The binder covered a largely hydrophobic patch near the amino terminus of its target, made of short helices and their adjoining loops, with charged side chains around the rim. The target was an addiction module antidote protein of the HigA family from an unclassified Stenotrophomonas, and the binder was a nanobody. All structures and binding outcomes here came from a model, and none was measured.

Target sequence: MSNVTSLLPVRPGTFLVEKYMVPMGISIDELATDLRVSPALVADIIAGRKGVSAETAMRLGRYFRTTYQFWFQMQLDYDMHDARIKYADSVDRIEPMEGRKVPPSADVLRFRR

Starting nanobody: QVQLQESGGGLVQAGGSLRLTCALSERISDRSTLGWFRQPPGKEREFVASLLLIIDKAHYTDSVKGRFTISRDNAENTLYLQMNSLKTEDTAVYYCAAGGLVSVPRPEKYDYWGQGTQVTVSS

Modelled complex:
Amino acid sequence: MSNVTSLLPVRPGTFLVEKYMVPMGISIDELATDLRVSPALVADIIAGRKGVSAETAMRLGRYFRTTYQFWFQMQLDYDMHDARIKYADSVDRIEPMEGRKVPPSADVLRFRR
Amino acid sequence: QVQLQESGGGLVQAGGSLRLTCALSERISDRSTLGWFRQPPGKEREFVASLLLIIDKAHYTDSVKGRFTISRDNAENTLYLQMNSLKTEDTAVYYCAAGGLVSVPRPEKYDYWGQGTQVTVSS
């Protein structure tokens, strides 16, 4: 499925092009028509200028007969990898919380009456 | 429309190197695919390498992997094919081509072609 030889998640746009569009001969215009979206959106996703939204993931999953979550999970995996590269040092400076309790919600207690 | 012109071909001994150049007459969309094909003597045109611009990925036929490198200079509107460790079976007319997003290695999916440059590899 994904190329994990480099231990890097695959961008959804790269996966879409290499595993579906190119082997199946599907152009950007044809995909946009069939997904009922603009060609610009398809091109932006493929180029990595935009991520796959949950809505776009549903459209891709419907069209290619994957689960709706398949494309969105791939986007999540990529975003988390990218974020780790960019922000690990600053995030590591946050001390994990200890010993605090979450108080019960006042709204929930009212509804139980 | 875009016009393509190859150069850099010639006669070279086996084991040698050549760098082919393809000049494009205008800037090309990042939705494009640029490719190199070759036609050996008495054979049909065959796929060599492609560069899918929108994902910035190169693809190669198995017989040239590790020996040939496709690359592009956006500022000069130029596509290159660096050919190293040349073999006699690499003798062919080499063509550059441009098209939209296409399935590698389908020559019928490329809309624009150069006129070709001869590469001859002698033993």
């Amino acid at each position: 499925m994904s190329n994990v030889t480099s231990l890097l998640p695959v961008r959804p746009g790269t996966f879409l092009v290499e595993k579906y569009m190119v082997p199946m001969g599907i152009s950007i215009d044809e995909l946009a028509t069939d997904l009922r979206v603009s060609p610009a959106l398809v091109a932006d996703i493929i180029a990595g200028r935009k991520g796959v939204s949950a809505e776009t993931a549903m459209r891709l999953g419907r069209y290619f007969r994957t689960t709706y979550q398949f494309w969105f999970q791939m986007q999540l995996d990529y975003d988390m990898h990218d974020a780790r590269i960019k922000y690990a040092d600053s995030v590591d400076r946050i001390e994990p919380m200890e010993g605090r309790k979450v108080p019960p919600s006042a709204d929930v207690l009212r509804f139980r009456r | 429309q875009v016009q393509l012109q190859e150069s850099g071909g010639g006669l070279v001994q086996a084991g040698g190197s050549l760098r082919l150049t393809c000049a494009l007459s205008e800037r090309i969309s990042d939705r494009s695919t640029l490719g190199w094909f070759r036609q050996p003597p008495g054979k049909e045109r065959e796929f060599v390498a492609s560069l899918l611009l929108i994902i910035d990925k190169a693809h190669y036929t198995d017989s040239v992997k590790g020996r040939f490198t496709i690359s592009r200079d956006n500022a000069e509107n130029t596509l290159y094919l660096q050919m190293n460790s040349l073999k006699t079976e690499d003798t062919a007319v080499y063509y550059c081509a441009a098209g939209g997003l296409v399935s590698v290695p389908r020559p019928e999916k490329y809309d624009y072609w150069g006129q070709g440059t001869q590469v001859t590899v002698s033993s």

Numbering runs sequentially along each chain, without an antibody scheme. In the nanobody's CDR1, Asp30 formed a salt bridge with target Arg49, and Arg31 lay against Ile28. In CDR2, Ile54 rested on target Ala43, Ile46 and Ala47, and Ile55 on Val17, Glu18 and Ile46. In CDR3, Leu101 covered target Met21 and Ile28, while Arg106 hydrogen-bonded to the backbone of Pro23.

Each candidate was made from the best design so far, called the parent, and compared with it. All swaps were in the nanobody.

## Candidate 1: I54M+I55L

I54M+I55L was predicted to bind worse than the starting design. The parent's adjacent CDR2 isoleucines covered the target from Val17 to Ala47. Methionine and leucine kept the hydrophobic character but changed the shape, and no reliable pose emerged. Shape may therefore have mattered, though neither swap could be blamed individually.

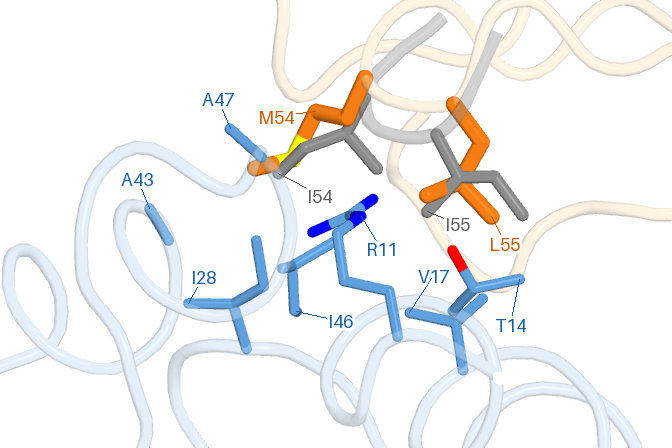
I54M+I55L near target Val17, Ala43, Ile46 and Ala47, with old side chains in gray, new ones in orange and target residues in blue. Here and below, any dashes link polar atoms that lie close in one sampled model; a bond that most other predictions lack is treated as absent in the text.

## Candidate 2: I55D+H59Y

The CDR2 pair I55D+H59Y ranked worse. Ile55 had packed against target Val17, Glu18 and Ile46, whereas His59 only grazed Glu18. The model could not place this candidate confidently. A carboxylate beside hydrophobic residues and an acidic one was a plausible liability, but the tyrosine could also have contributed.

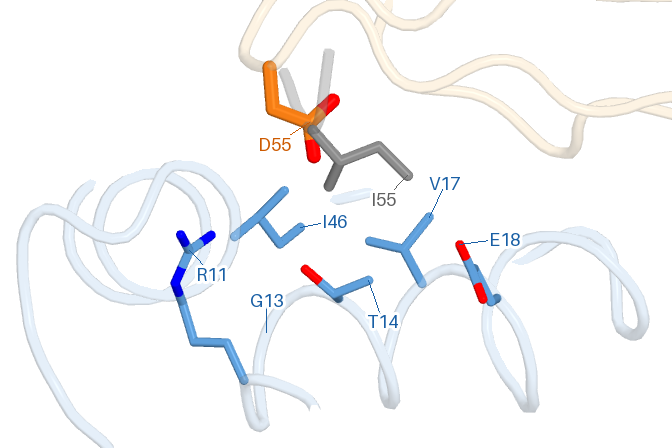
I55D with target Thr14, Val17, Glu18 and Ile46.

## Candidate 3: L52I+I54L

With L52I+I54L, the nanobody was predicted to bind far better. Ile52 brushed target Val17 and Val22 much as leucine had, and Leu54 kept Ala43 and Ile46 while easing off Ala47. The gains appeared elsewhere: Ile55 reached target Thr14, His59 hydrogen-bonded to Glu18, and Val102 settled on Met21. Moving the branch points of these CDR2 side chains may have seated the loops better. Both swaps were carried forward in the new parent.

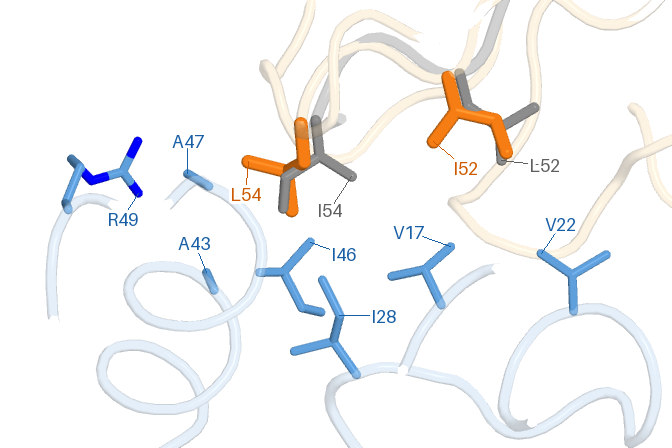
L52I+I54L with target Val17, Val22, Ala43, Ile46 and Ala47.

## Candidate 4: I52N+R106Q

I52N+R106Q ranked far worse and gave no dependable pose. In the parent, Ile52 lightly touched target Val17 and Val22, and Arg106 only skimmed Pro23. Such faint contacts did little to explain the drop. Either a polar amide facing the valines or the loss of a CDR3 charge could have been involved.

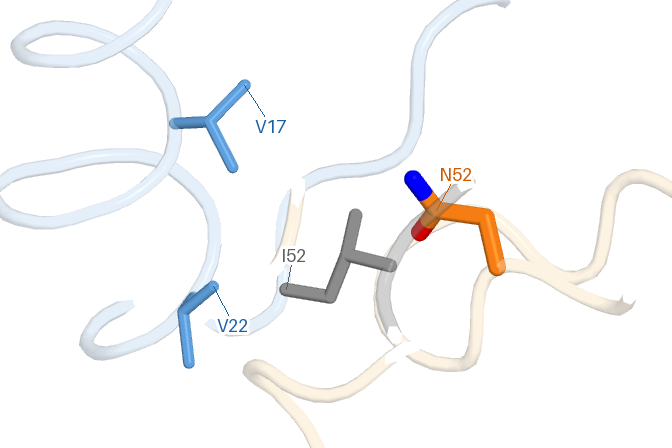
I52N beside target Val17 and Val22.

## Candidate 5: R31F

R31F was predicted to be strongly deleterious. The CDR1 arginine had lain against target Ile28 and Ala43, and with phenylalanine the binding mode became uncertain. Arginine can offer its aliphatic stem to such residues while leaving its charged tip in water, which a rigid ring cannot imitate.

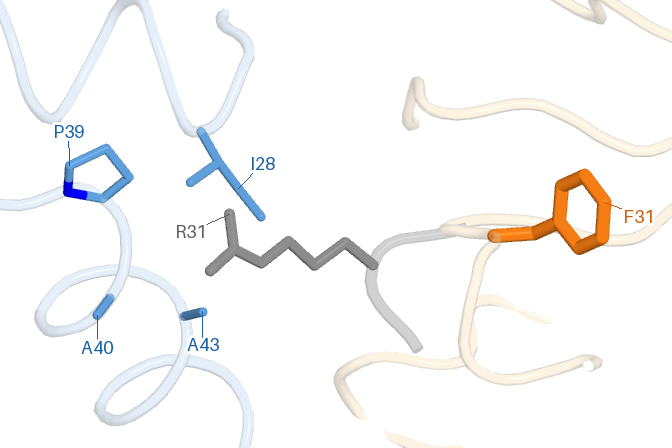
R31F, laid onto the parent's pose, near target Ile28, Pro39, Ala40 and Ala43.

## Candidate 6: L54F

The swap L54F was predicted to make binding far worse. Leu54 had fitted against target Ala43 and Ile46, but the phenylalanine version could not be positioned with confidence. The ring was probably too bulky or too flat for that part of the helix, despite being hydrophobic.

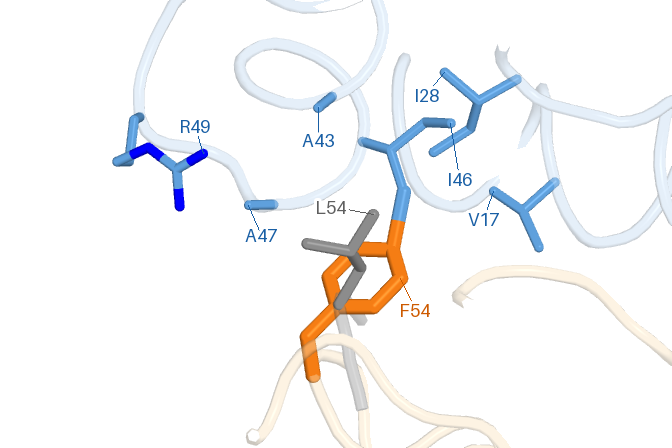
L54F with target Ala43, Ile46, Ala47 and Arg49.

## Candidate 7: L54K+I55L

L54K+I55L ranked far below the parent, without a trustworthy pose. It replaced both Leu54, on target Ala43 and Ile46, and Ile55, on Thr14, Val17, Glu18 and Ile46. Lysine would have brought a charge onto a nonpolar surface. However, I55L was also present in candidate 1 and was never tested alone, so the cause stayed open.

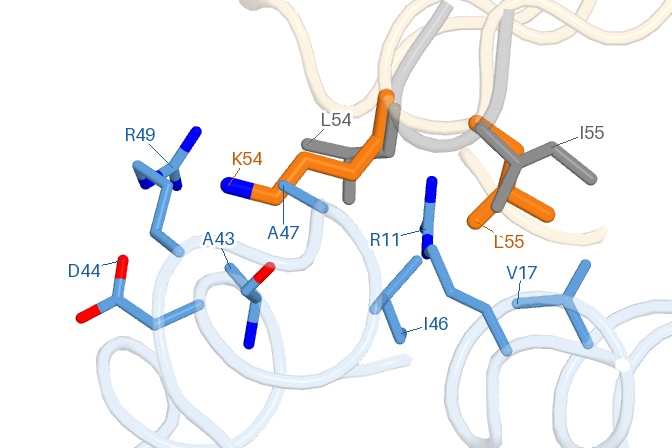
L54K+I55L, laid onto the parent's pose, near target Val17, Ala43, Ile46 and Ala47.

## Candidate 8: V102I

V102I was predicted to be beneficial. Val102 in CDR3 had packed against target Met21, Val22 and Gly25, and isoleucine kept all of these while reaching Ile26. The extra carbon seemed to fill space along the target loop without giving up valine's branched shape. This candidate became the parent.

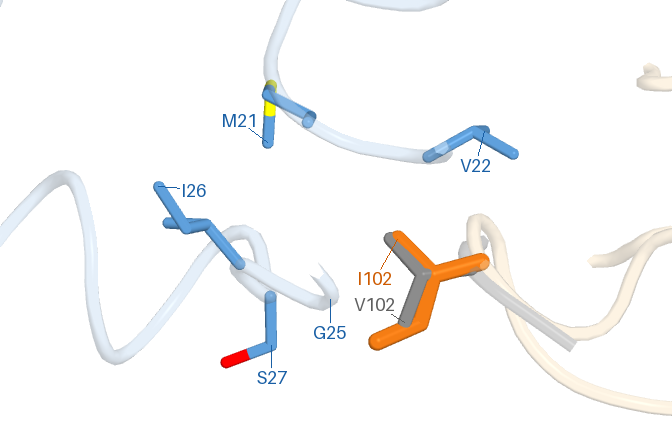
V102I against target Met21, Val22, Gly25 and Ile26.

## Candidate 9: I55V+L101E

Predicted binding was far worse for I55V+L101E. Val55 retained target Val17 and Ile46 but lost Thr14 and Glu18. Leu101 had covered target Val17, Met21 and Ile28, whereas Glu101 hydrogen-bonded to the Ile28 backbone and sat near the like charge of Asp29.

Elsewhere, Arg31 gained a salt bridge to target Asp29 and contact with Ala43, and Lys57 met Glu18. His59 stopped packing on target Glu18, and Ile102 left Gly25 and Ile26. The new polar contacts apparently did not repay the lost packing, though each swap's share was unknown.

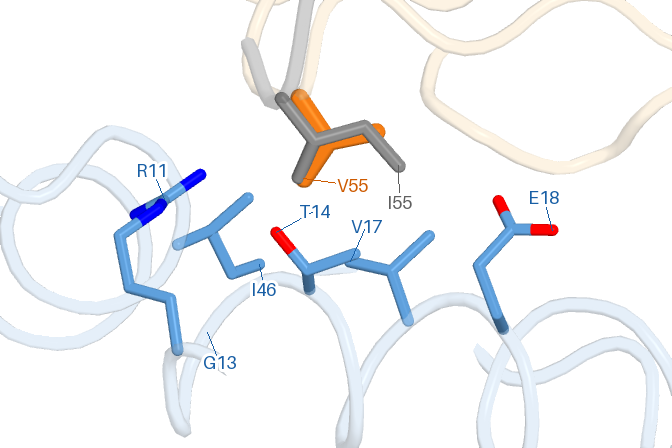
I55V with target Thr14, Val17, Glu18 and Ile46.

## Candidate 10: R31I

R31I ranked far worse. Arg31 had leaned on target Ile28, and isoleucine left the model without a convincing pose. As with phenylalanine, a hydrophobic neighbor did not make a hydrophobic replacement suitable, which suggested a need for flexibility, positive charge or both.

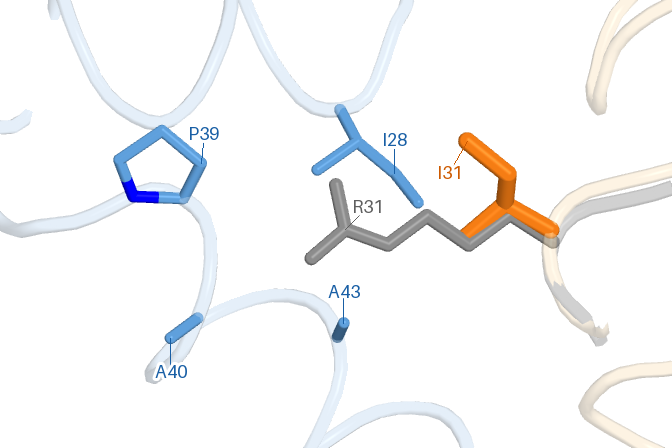
R31I near target Ile28, Pro39, Ala40 and Ala43.

## Candidate 11: I102Y

For I102Y, the prediction was far worse binding. Ile102 had nestled against target Met21, Val22, Gly25 and Ile26, while the tyrosine candidate had no well-defined placement. The space that accepted the step from valine to isoleucine was probably too small for a phenol ring.

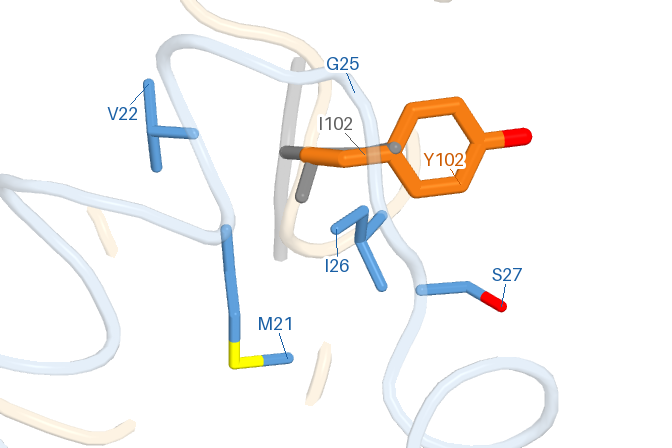
I102Y with target Met21, Val22, Gly25, Ile26 and Ser27.

## Candidate 12: I52E

I52E was predicted to be highly deleterious. In this parent, Ile52 packed against target Val17, and no reliable complex was obtained with glutamate. Sheltering a carboxylate from water beside a valine would be costly, a likely reason for the result.

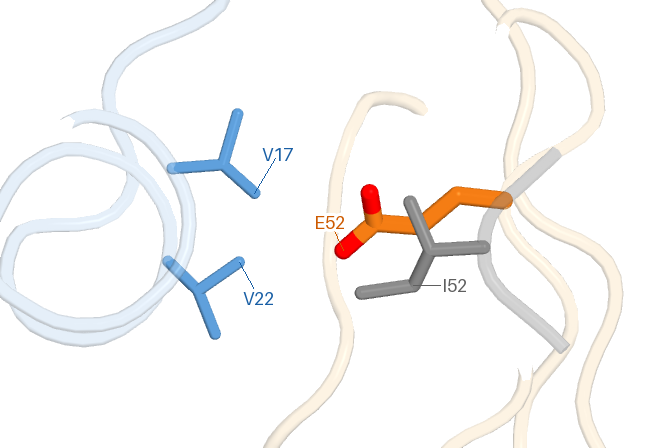
I52E beside target Val17 and Val22.

## Candidate 13: L54G

The L54G candidate ranked far worse. Leu54 had covered target Ala43, Ile46 and Ala47, but glycine made only glancing contact with Arg11, Ile46 and Ala47. Packing was also lost between His59 and target Glu18, and between Ile102 and target Met21. Together with L54F, this suggested that the position needed a medium-sized side chain, which might also steady the surrounding interface.

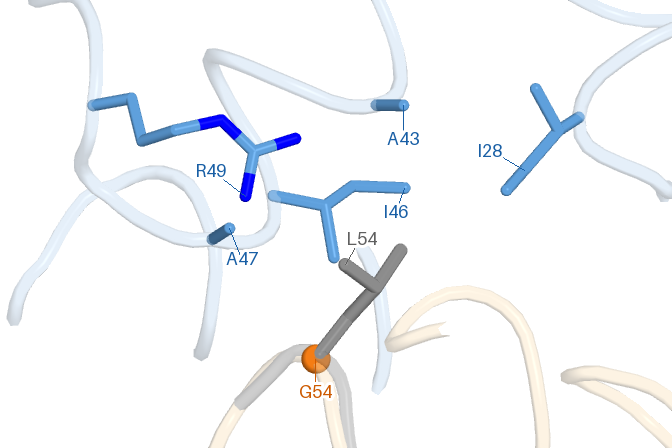
L54G facing target Ala43, Ile46 and Ala47.

## Candidate 14: R31K

R31K was predicted to be about neutral. Lysine lay against target Ile28 just as arginine had. Unlike phenylalanine and isoleucine, it preserved a long, flexible stem with a positive tip, so the guanidinium group itself seemed dispensable. The parent kept Arg31.

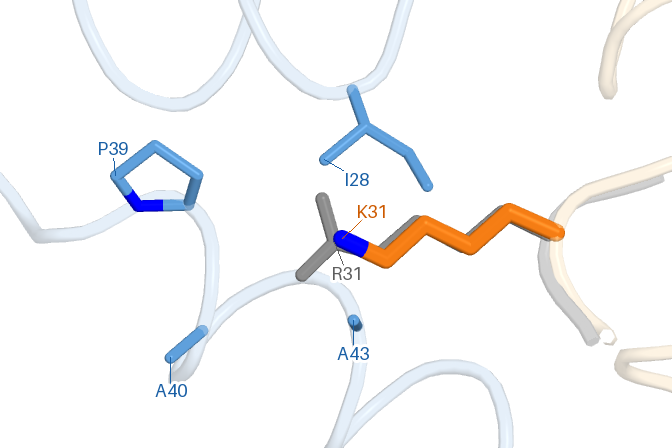
R31K with target Ile28, Pro39, Ala40 and Ala43.

## Candidate 15: I55N

I55N was predicted to bind worse. Ile55 had spanned target Thr14, Val17, Glu18 and Ile46, whereas asparagine only brushed Val17 and Ile46. The salt bridge from Asp30 to target Arg49 also disappeared, as did the contact of Lys57 with target Thr14. A polar amide appeared to be a poor substitute for hydrocarbon between the two helices.

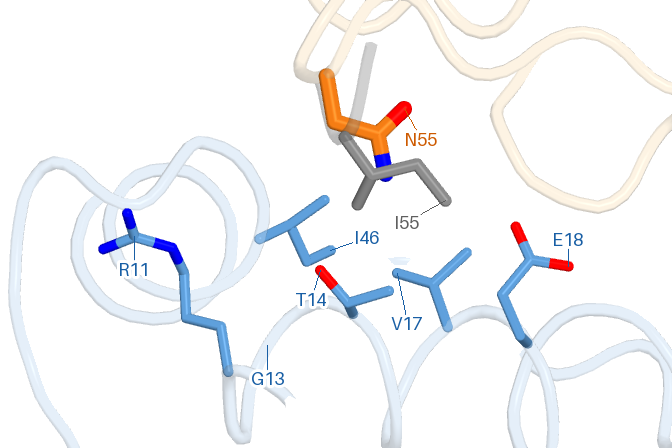
I55N near target Thr14, Val17, Glu18 and Ile46.

## Candidate 16: D30E

D30E ranked better. Both aspartate and glutamate at this CDR1 position formed a salt bridge with target Arg49, so the contacts alone did not explain the gain. The longer side chain may have reached the arginine with less strain. Glu30 was carried into the new parent.

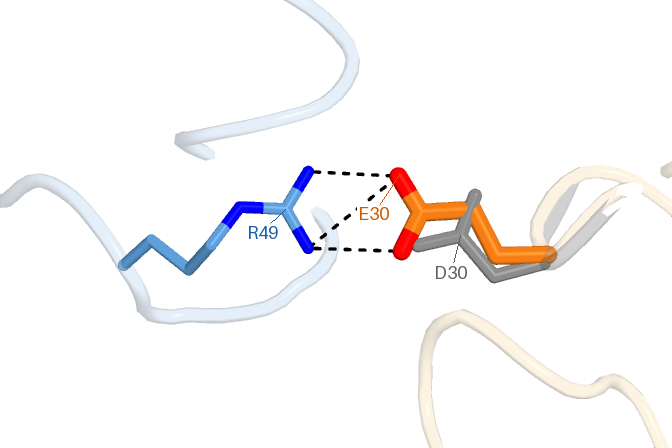
D30E opposite target Arg49.

## Candidate 17: I52L

I52L, which restored the starting residue, was predicted to bind far worse. Firm packing on target Val17 gave way to light contact with Val17 and Val22. Arg106 gained a hydrogen bond to the target's Val22 backbone, but Lys57 lost Thr14, and Ile102 lost Met21 and Val22.

This reversal isolated one swap from candidate 3 and showed that Ile52 mattered, at least in this later background. Since leucine is similarly hydrophobic, isoleucine's branching close to the backbone probably helped position the neighboring loops.

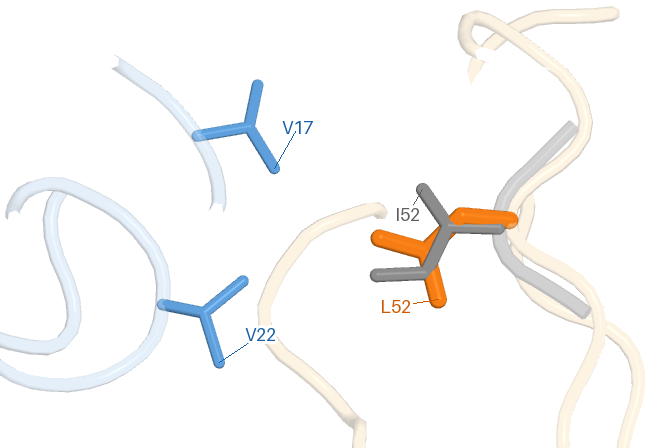
I52L beside target Val17 and Val22.

## Candidate 18: L101R

L101R was predicted to be strongly deleterious. Leucine's packing on target Val17, Met21 and Ile28 was replaced by a faint touch on Ser27, and the nanobody shifted. Arg31 met target Ala43, Lys57 formed a salt bridge with Glu18, and Ile102 moved onto Ile28. Meanwhile, Leu54 lost target Ala47, and Ile55 lost Thr14 and Glu18. Consistent with the candidate containing L101E, this hydrophobic spot seemed ill suited to a charge.

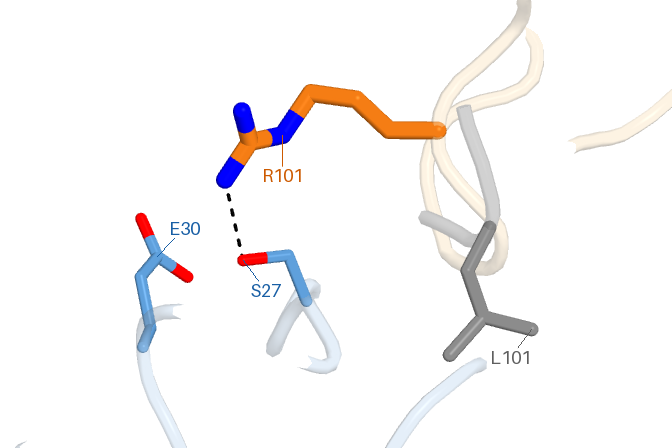
L101R near target Ser27 and Glu30, with the parent laid onto the new pose.

## The resulting design

The best design was candidate 16, which carried D30E+L52I+I54L+V102I. It ranked far better than the start, and its predicted interface was moderately confident.

Final nanobody: QVQLQESGGGLVQAGGSLRLTCALSERISERSTLGWFRQPPGKEREFVASLILLIDKAHYTDSVKGRFTISRDNAENTLYLQMNSLKTEDTAVYYCAAGGLISVPRPEKYDYWGQGTQVTVSS

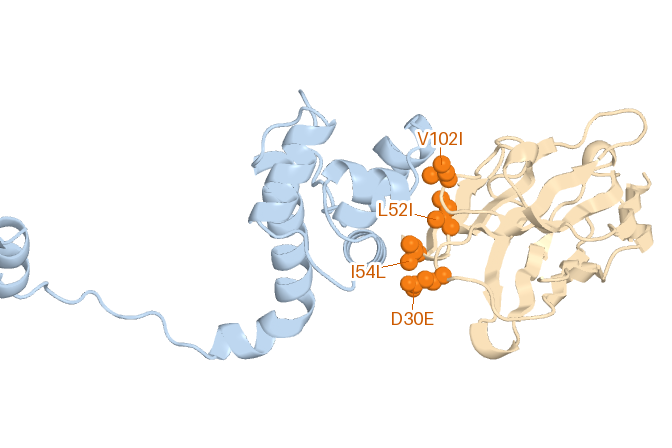
The final complex, with the target in pale blue, the nanobody in pale orange and side chains that differ from the start as orange spheres.

## What the target wanted

The predictions favored medium-sized, branched aliphatic side chains across the center of the site. In CDR2, these were Ile52 on target Val17, Leu54 on Ala43, Ile46 and Ala47, and Ile55 on Thr14, Val17, Glu18 and Ile46. In CDR3, Leu101 covered target Val17, Met21 and Ile28, while Ile102 lay against Met21, Val22 and the stretch from Gly25 to Ser27.

At the rim, the model preferred glutamate at nanobody position 30, paired with target Arg49, and arginine or lysine at 31, lying along target Ile28. His59 added a hydrogen bond to target Glu18 and Lys57 packed against Thr14, although neither was varied alone.

The predictions argued against aromatic rings at nanobody positions 31, 54 and 102, isoleucine at 31, glycine at 54, and polar or charged groups at 52, 55 and 101. Even leucine was disfavored at 52. Where candidates gained a salt bridge or hydrogen bond but gave up central packing, they ranked worse.